# Nanobody design against a DUF4258 domain-containing protein

The target is a DUF4258 domain-containing protein from Candidatus Woesearchaeota archaeon.

Target sequence: MGDIYFEGKQIVIKVHAIKRARQRNIAFPDHVFTVLKTGKVYRFGKQGIKFISRSKRGSIICVGEDLGQVIIIKTIERGN

Starting nanobody, numbered sequentially along the chain: QVQLQESGGGLVQAGGSLRLSCAASGRTDDIYAMGWFRQAPGKEREFVATIRWSDGSTYYTDSVKGRFTISRDNAKNTVYLQMNSLKPDDTAVYYCAASNTVGPPELFPGVVDYWGQGTQVTVSS

Structure prediction before any mutation:
């Protein structure tokens, strides 16, 4: 499993977010890593960050926080 | 939900050795990595070593490479830190850490989910 970076920061992912993603038929690592590498990026609040990828099957959203040295993904969701 | 219990700290002369242990209990299913941090007086808590559950890979801060070895037992959820060739600069409170976060083996304080209470290591000259 390779490292993923965004703007020079490592991305780490909560185990529970991965478990929930699998329960929702979101492939890990492959599909989640594609969202993180190529998805649109939105910042919100003090340190919130989202990565969103849209397809014919709906969207996949990775939500987390930019902690300065590292980005932590806390939630992986399927959107409309 | 996870309790971490350190043991094995103490007073030792420079050049000596100590072995720290950390046992994890409770809801340990999501632990992805365990490791050690230390905090000397007047300094920030710093990373020492980690071992990743998925593949057993280890990572060490530069100042302890070649002297410290992190390992886990075959029974899950216990890690050890073997500390050899101890120096006065190694004096610190050593904290066990565990993370429910998938990623590279190096841990940052912000991604640690559980901390132990700490065990004192004192290295006399």
């Amino acid at each position: 499993m390779g490292d993923i970076y965004f703007e020079g920061k490592q991305i780490v992912i909560k185990v529970h977010a991965i478990k929930r993603a699998r329960q929702r038929n979101i492939a890990f690592p492959d599909h989640v890593f594609t969202v993180l590498k190529t998805g649109k990026v939105y910042r919100f609040g003090k340190q919130g960050i989202k990565f969103i990828s849209r397809s014919k099957r709906g969207s996949i959203i990775c939500v987390g926080e930019d902690l300065g040295q590292v980005i932590i993904i806390k939630t992986i969701e399927r959107g409309n | 939900q996870v309790q971490l219990q350190e043991s094995g700290g103490g007073l030792v002369q420079a050049g000596g050795s100590l072995r720290l242990s950390c046992a994890a209990s409770g809801r340990t299913d999501d632990i992805y990595a365990m490791g050690w941090f230390r905090q000397a007086p007047g300094k920030e808590r710093e990373f020492v070593a980690t071992i990743r559950w998925s593949d057993g890979s280890t990572y060490y801060t530069d100042s302890v490479k070649g002297r410290f070895t992190i390992s886990r037992d075959n029974a899950k959820n216990t890690v050890y830190l073997q500390m050899n060739s101890l120096k006065p600069d190694d004096t610190a409170v050593y904290y066990c850490a565990a993370s429910n976060t998938v990623g590279p083996p190096e841990l940052f304080p912000g991604v640690v989910d559980y901390w132990g209470q700490g065990t004192q290591v004192t290295v006399s000259s």

All structures and outcomes here are computed predictions, and no binding has been measured.

Trial 1. The replacement E106R is made in the nanobody's CDR3, where the glutamate has no steady contact with the target. The variant is predicted to bind more tightly than the starting design and becomes the current lead. R106 only grazes target Q10, but packing shifts elsewhere: binder Y32 takes over from D30 against target V15, binder T101 reaches target K14, and binder V111 reaches target V12. The gain may come from this resettling, or from a positive charge suiting a region that includes the target's acidic D3.

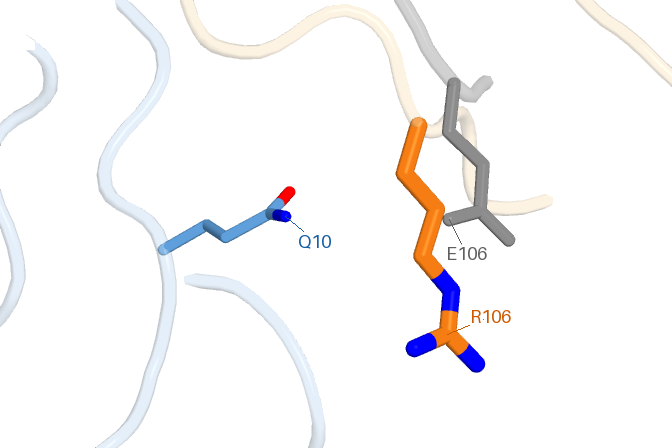
E106R is shown with target Q10, with the old side chain in gray, the new one in orange and target residues in blue. In every panel, a dashed line is a polar contact in that particular model; the text counts only contacts that most of the models share.

Trial 2. N100Y changes a CDR3 asparagine that hydrogen-bonds to target K14 and pairs backbone to backbone with target V15. This design is expected to be a weaker binder than the current lead, and N100 stays. The tyrosine keeps the backbone bond but loses the one to K14, and the packing gained in trial 1 is undone. A compact polar side chain probably meets the lysine more easily than a large ring can.

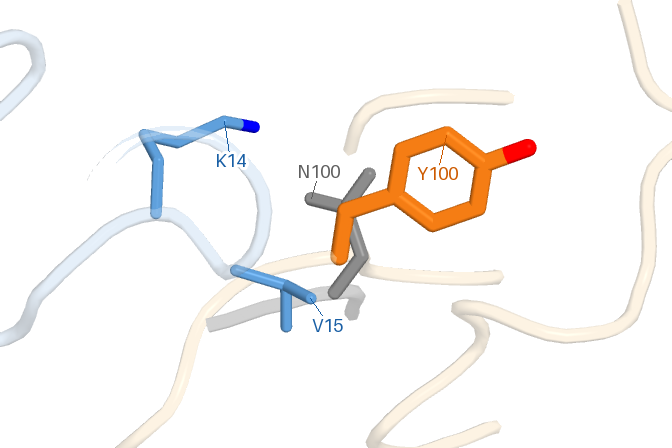
N100Y is shown with target K14 and V15.

Trial 3. F108E puts a glutamate in place of the CDR3 phenylalanine that lies against target Q69 and V70. The replacement is predicted to destabilize the complex severely and is dropped. No reliable binding pose emerges, so there are no new contacts to describe. The ring likely covers a partly nonpolar patch on this target loop, where a carboxylate would lose water without finding a charged partner.

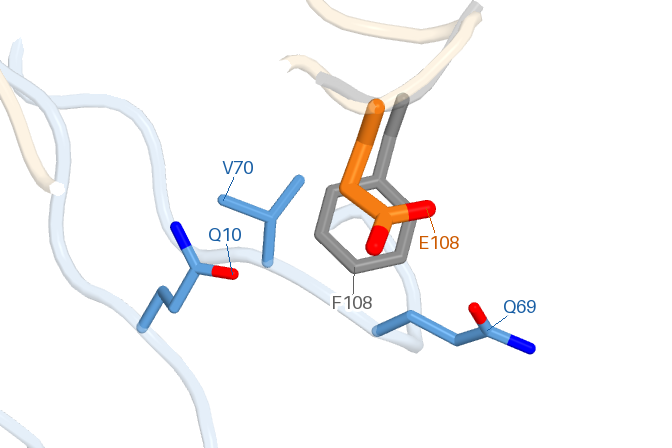
F108E is shown with target Q10, Q69 and V70.

Trial 4. T101L alters the CDR3 threonine that rests along a target strand at V12, I13 and K14. The variant is expected to be a much weaker binder, so the current lead keeps T101. The model cannot place the nanobody with confidence. Leucine would seem to suit these largely nonpolar neighbors, but its extra length may prevent the close approach needed for the backbone hydrogen bonds of binder residues 100 and 102.

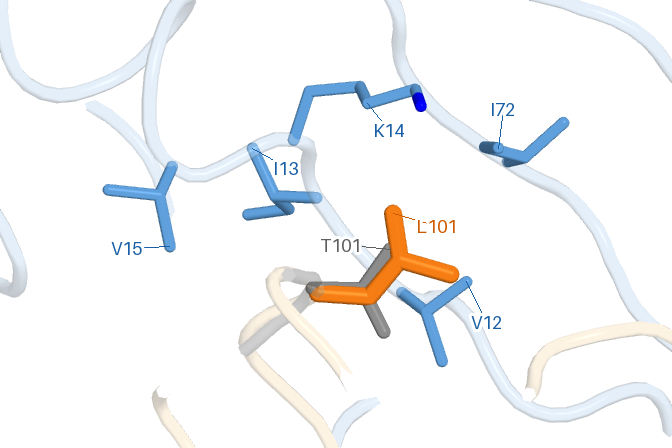
T101L is shown with target V12, I13, K14, V15 and I72.

Trial 5. T101Y puts an aromatic side chain at the same position, where threonine contacts target V12, I13 and K14. It is expected to reduce affinity sharply and is not kept. Again the docking is uncertain. Tyrosine retains a hydroxyl and leucine does not, yet both fare poorly, which suggests that threonine's small size or beta-branched shape is what this site needs.

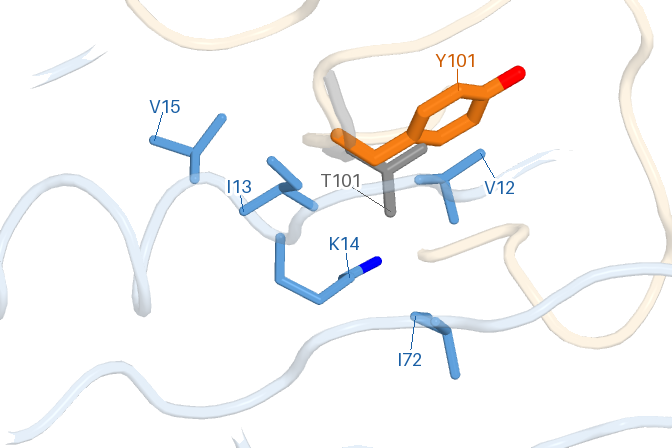
T101Y is shown with target V12, I13, K14, V15 and I72.

Trial 6. G103D adds a side chain to a CDR3 glycine that just brushes target I11 and V12. The design is predicted to bind far more weakly, and the glycine is retained. No dependable pose is found. Aspartate may crowd the target strand and bring a charge against nonpolar residues, or the loop may need a backbone shape that glycine adopts most easily.

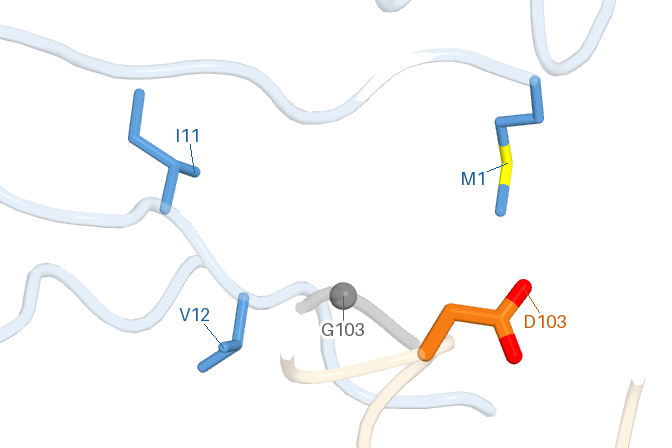
G103D, with the variant laid onto the earlier design's pose, is shown with target M1, I11 and V12.

Trial 7. D30G and V102I are made together. In the current lead, D30 in CDR1 is only marginally in contact with target K19, while V102 in CDR3 packs against target M1 and I18 and shares a backbone hydrogen bond with target I13. The pair is predicted to destabilize the complex, and neither replacement is carried forward. G30 skims target V15, and I102 keeps the backbone bond and I18 but trades M1 for V15. Either the loss of an acid near K19 or the altered packing could be responsible.

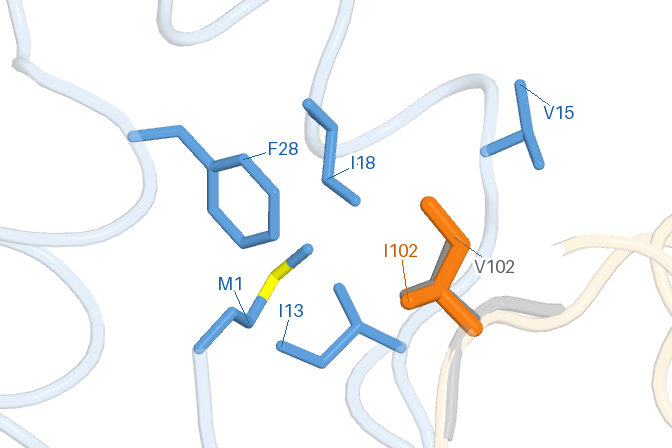
V102I is shown with target M1, I13, V15, I18 and F28.

Trial 8. D113E lengthens the CDR3 acid that forms a salt bridge with target K14. The result is expected to be a weaker binder, so D113 remains. E113 still makes the salt bridge, and binder T101 gains contact with target I72, so the contacts do not explain the decline. One possibility is that the longer, more flexible glutamate costs more to hold in place.

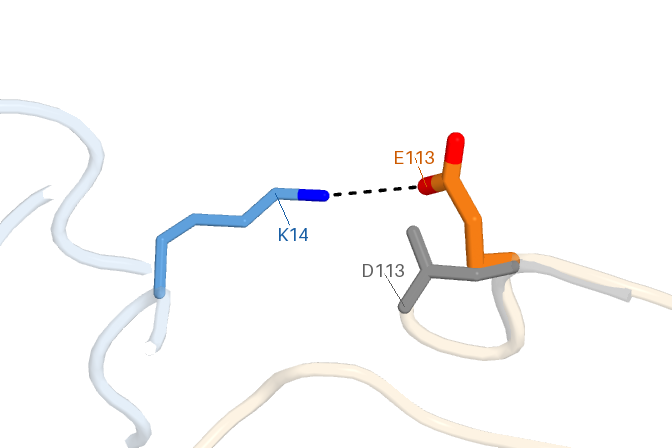
D113E is shown with target K14.

Trial 9. F108H swaps one ring for another at the binder position that covers target Q69 and V70. The variant is predicted to bind more weakly, and the current lead is unchanged. H108 touches the same target residues as phenylalanine. Histidine is smaller and more polar, and together with the larger loss for glutamate, this suggests that the patch favors a hydrophobic side chain.

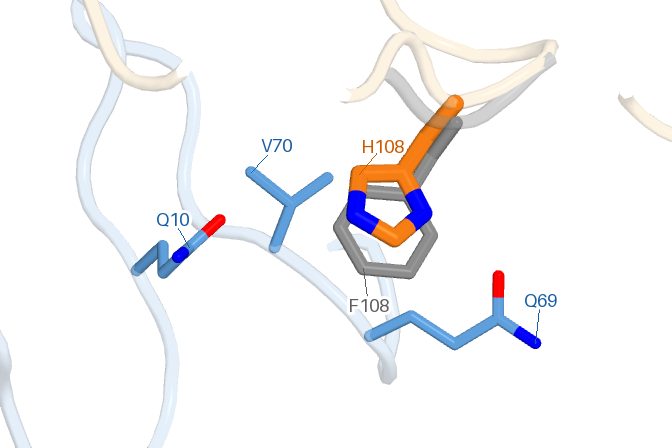
F108H is shown with target Q10, Q69 and V70.

Trial 10. N100T and G110L are combined in CDR3. N100 hydrogen-bonds to target K14 and to the backbone of V15, while G110 has only a glancing contact with target L67. Together they are expected to enhance affinity, and both enter the current lead. T100 preserves the asparagine's hydrogen bonds, and L110 packs against target Q69 and V70. Elsewhere, binder D29 forms a salt bridge with target K19, D30 returns to target V15 and R106 hydrogen-bonds to target Q10, while T101 loses target I13 and K14 and P104 loses target D3. Added nonpolar cover on the target loop is a plausible benefit, but neither replacement is tried alone, so the credit stays shared.

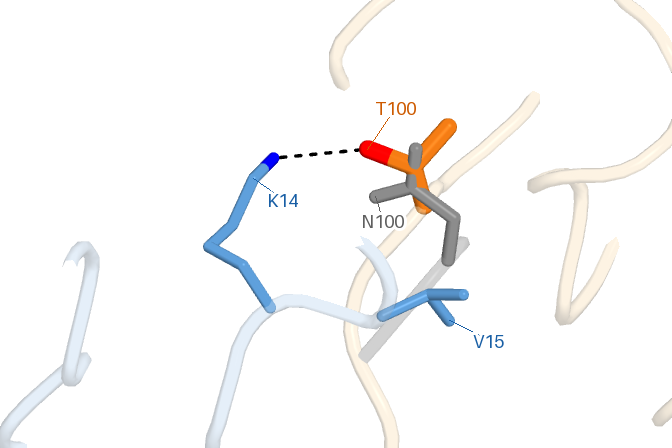
N100T is shown with target K14 and V15.

Trial 11. D30S in CDR1 is paired with L107M in CDR3. D30 now lies against target V15 and forms a salt bridge with K19, and L107 contacts target Q10. This combination is expected to reduce affinity and is set aside. S30 is barely in reach of V15 and K19, whereas M107 extends its packing to target V12 and V70, and binder R106 gains a hydrogen bond to target Y5. The lost salt bridge may outweigh these additions, though the methionine could carry a cost of its own.

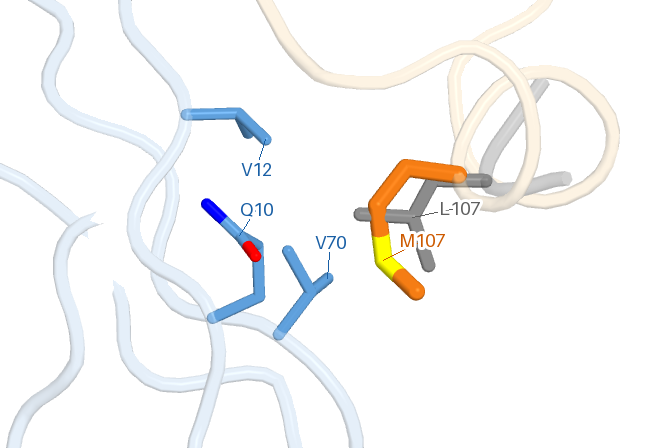
L107M is shown with target Q10, V12 and V70.

Trial 12. D30W is made alone, replacing the aspartate that contacts target V15 and pairs with K19. The nanobody is predicted to bind more weakly, so D30 is kept. The tryptophan rests against target H16 and makes neither of the aspartate's contacts. Every variant that removes this acid has a weaker prediction, and this single replacement is the clearest sign that a negative charge suits the target helix near K19.

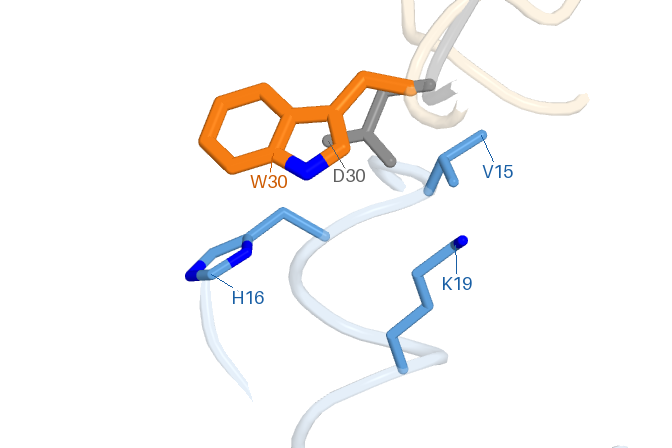
D30W is shown with target V15, H16 and K19.

Trial 13. P104G and L107S shrink two CDR3 residues that both lie against target Q10. Predicted affinity is essentially unchanged, and the current lead stays as it is. G104 only grazes target D3 and Q10, and S107 only grazes Q10 and V12. Binder T101 regains target I13, while Y32 leaves target V15 and R106 loses its hydrogen bond to Q10. The proline and leucine may contribute little, or the effects of the two replacements may cancel.

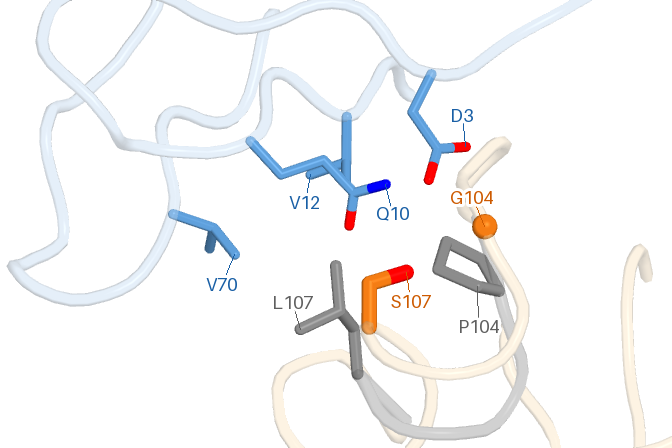
L107S and P104G are shown with target D3, Q10, V12 and V70.

Trial 14. Y32L and L107Y change the CDR1 tyrosine that contacts target V15 and the CDR3 leucine that contacts target Q10. The design is expected to be a far weaker binder, and both replacements are discarded. L32 still reaches V15, and Y107 touches Q10 and target V70. However, the salt bridge from binder D29 to target K19 and the hydrogen bond from binder T100 to target K14 disappear, and binder R27 comes close to the like-charged K19. Either replacement might shift the loops enough to upset these polar interactions.

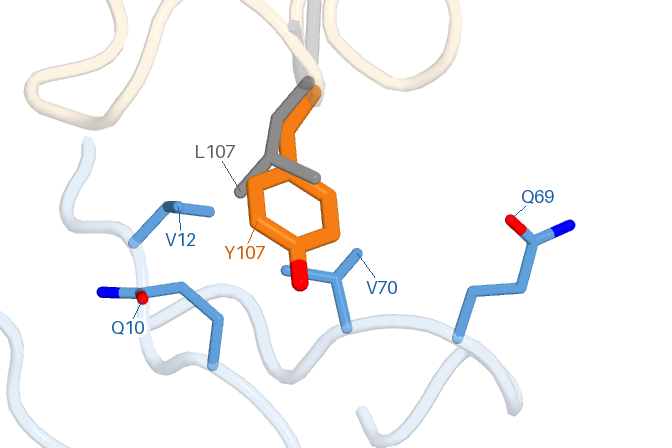
L107Y is shown with target Q10, V12, Q69 and V70.

Trial 15. L107T, made alone, puts threonine in place of the binder leucine beside target Q10. It is predicted to stabilize the complex and is adopted into the current lead. T107 packs against target Q10, V12 and V70, although binder Y32 loses contact with target V15. Methionine reaches the same residues in trial 11 without an overall gain, but that variant also lacks D30. A short, branched side chain may simply fit this spot between the target strand and loop more snugly than leucine does.

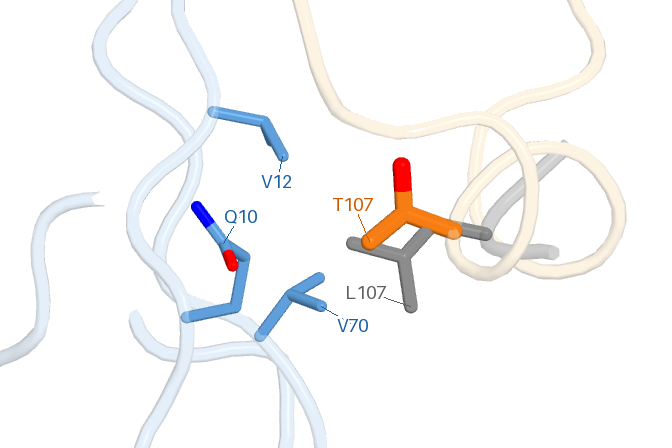
L107T is shown with target Q10, V12 and V70.

Trial 16. V102M lengthens the CDR3 residue that sits against target M1 and I18 and forms a backbone hydrogen bond with I13. The variant is predicted to bind about as tightly as the current lead, which keeps V102. M102 retains those interactions and also packs against target I13 and F28, while binder Y32 returns to target V15. The site appears to have room for a longer nonpolar side chain, but methionine's flexibility may offset the added contact.

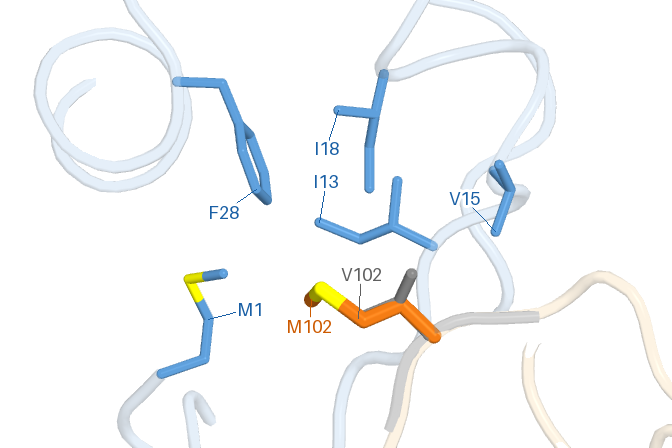
V102M is shown with target M1, I13, V15, I18 and F28.

The best design overall is the lead from trial 15, which carries N100T, E106R, L107T and G110L. It is predicted to bind much more tightly than the starting nanobody, and its interface is modelled with confidence.

Final sequence: QVQLQESGGGLVQAGGSLRLSCAASGRTDDIYAMGWFRQAPGKEREFVATIRWSDGSTYYTDSVKGRFTISRDNAKNTVYLQMNSLKPDDTAVYYCAASTTVGPPRTFPLVVDYWGQGTQVTVSS

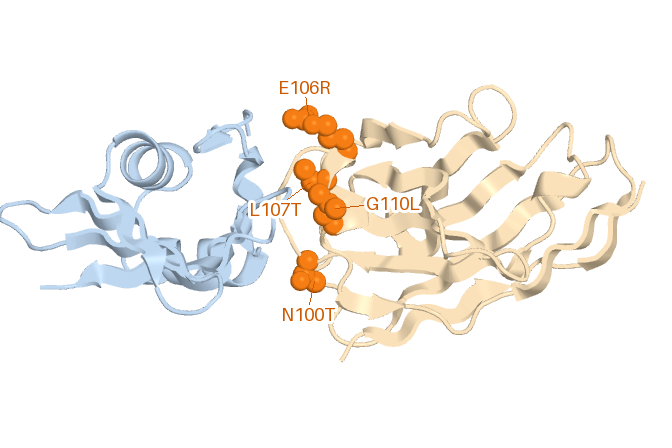
The whole final complex is shown with the target in pale blue, the binder in pale orange and the side chains that differ from the start as orange spheres.

The predictions favor a binder whose CDR3 runs closely along the target strand around V12 to K14, with backbone hydrogen bonds from binder 100 to target V15 and from binder 102 to target I13. This stretch is best served by a compact polar residue at 100 that can bond to target K14, threonine at 101, a nonpolar residue at 102 facing target M1 and I18, and glycine at 103. Further along the binder, the models favor threonine at 107 against target Q10, V12 and V70, and hydrophobic cover for target Q69 and V70. That cover comes from F108 in the earlier leads and from L110 in the final design.

Matching charges surround this core in the final model. Binder D29 and D30 pair with target K19, binder D113 pairs with target K14, and binder R106 pairs with target D3 while hydrogen-bonding to Y5 and Q10. The predictions argue most strongly against bulk at binder 101 and an acid at 103 or 108. They also disfavor tyrosine at 100, histidine at 108, a longer acid at 113, loss of the acid at 30, and Y32L combined with L107Y.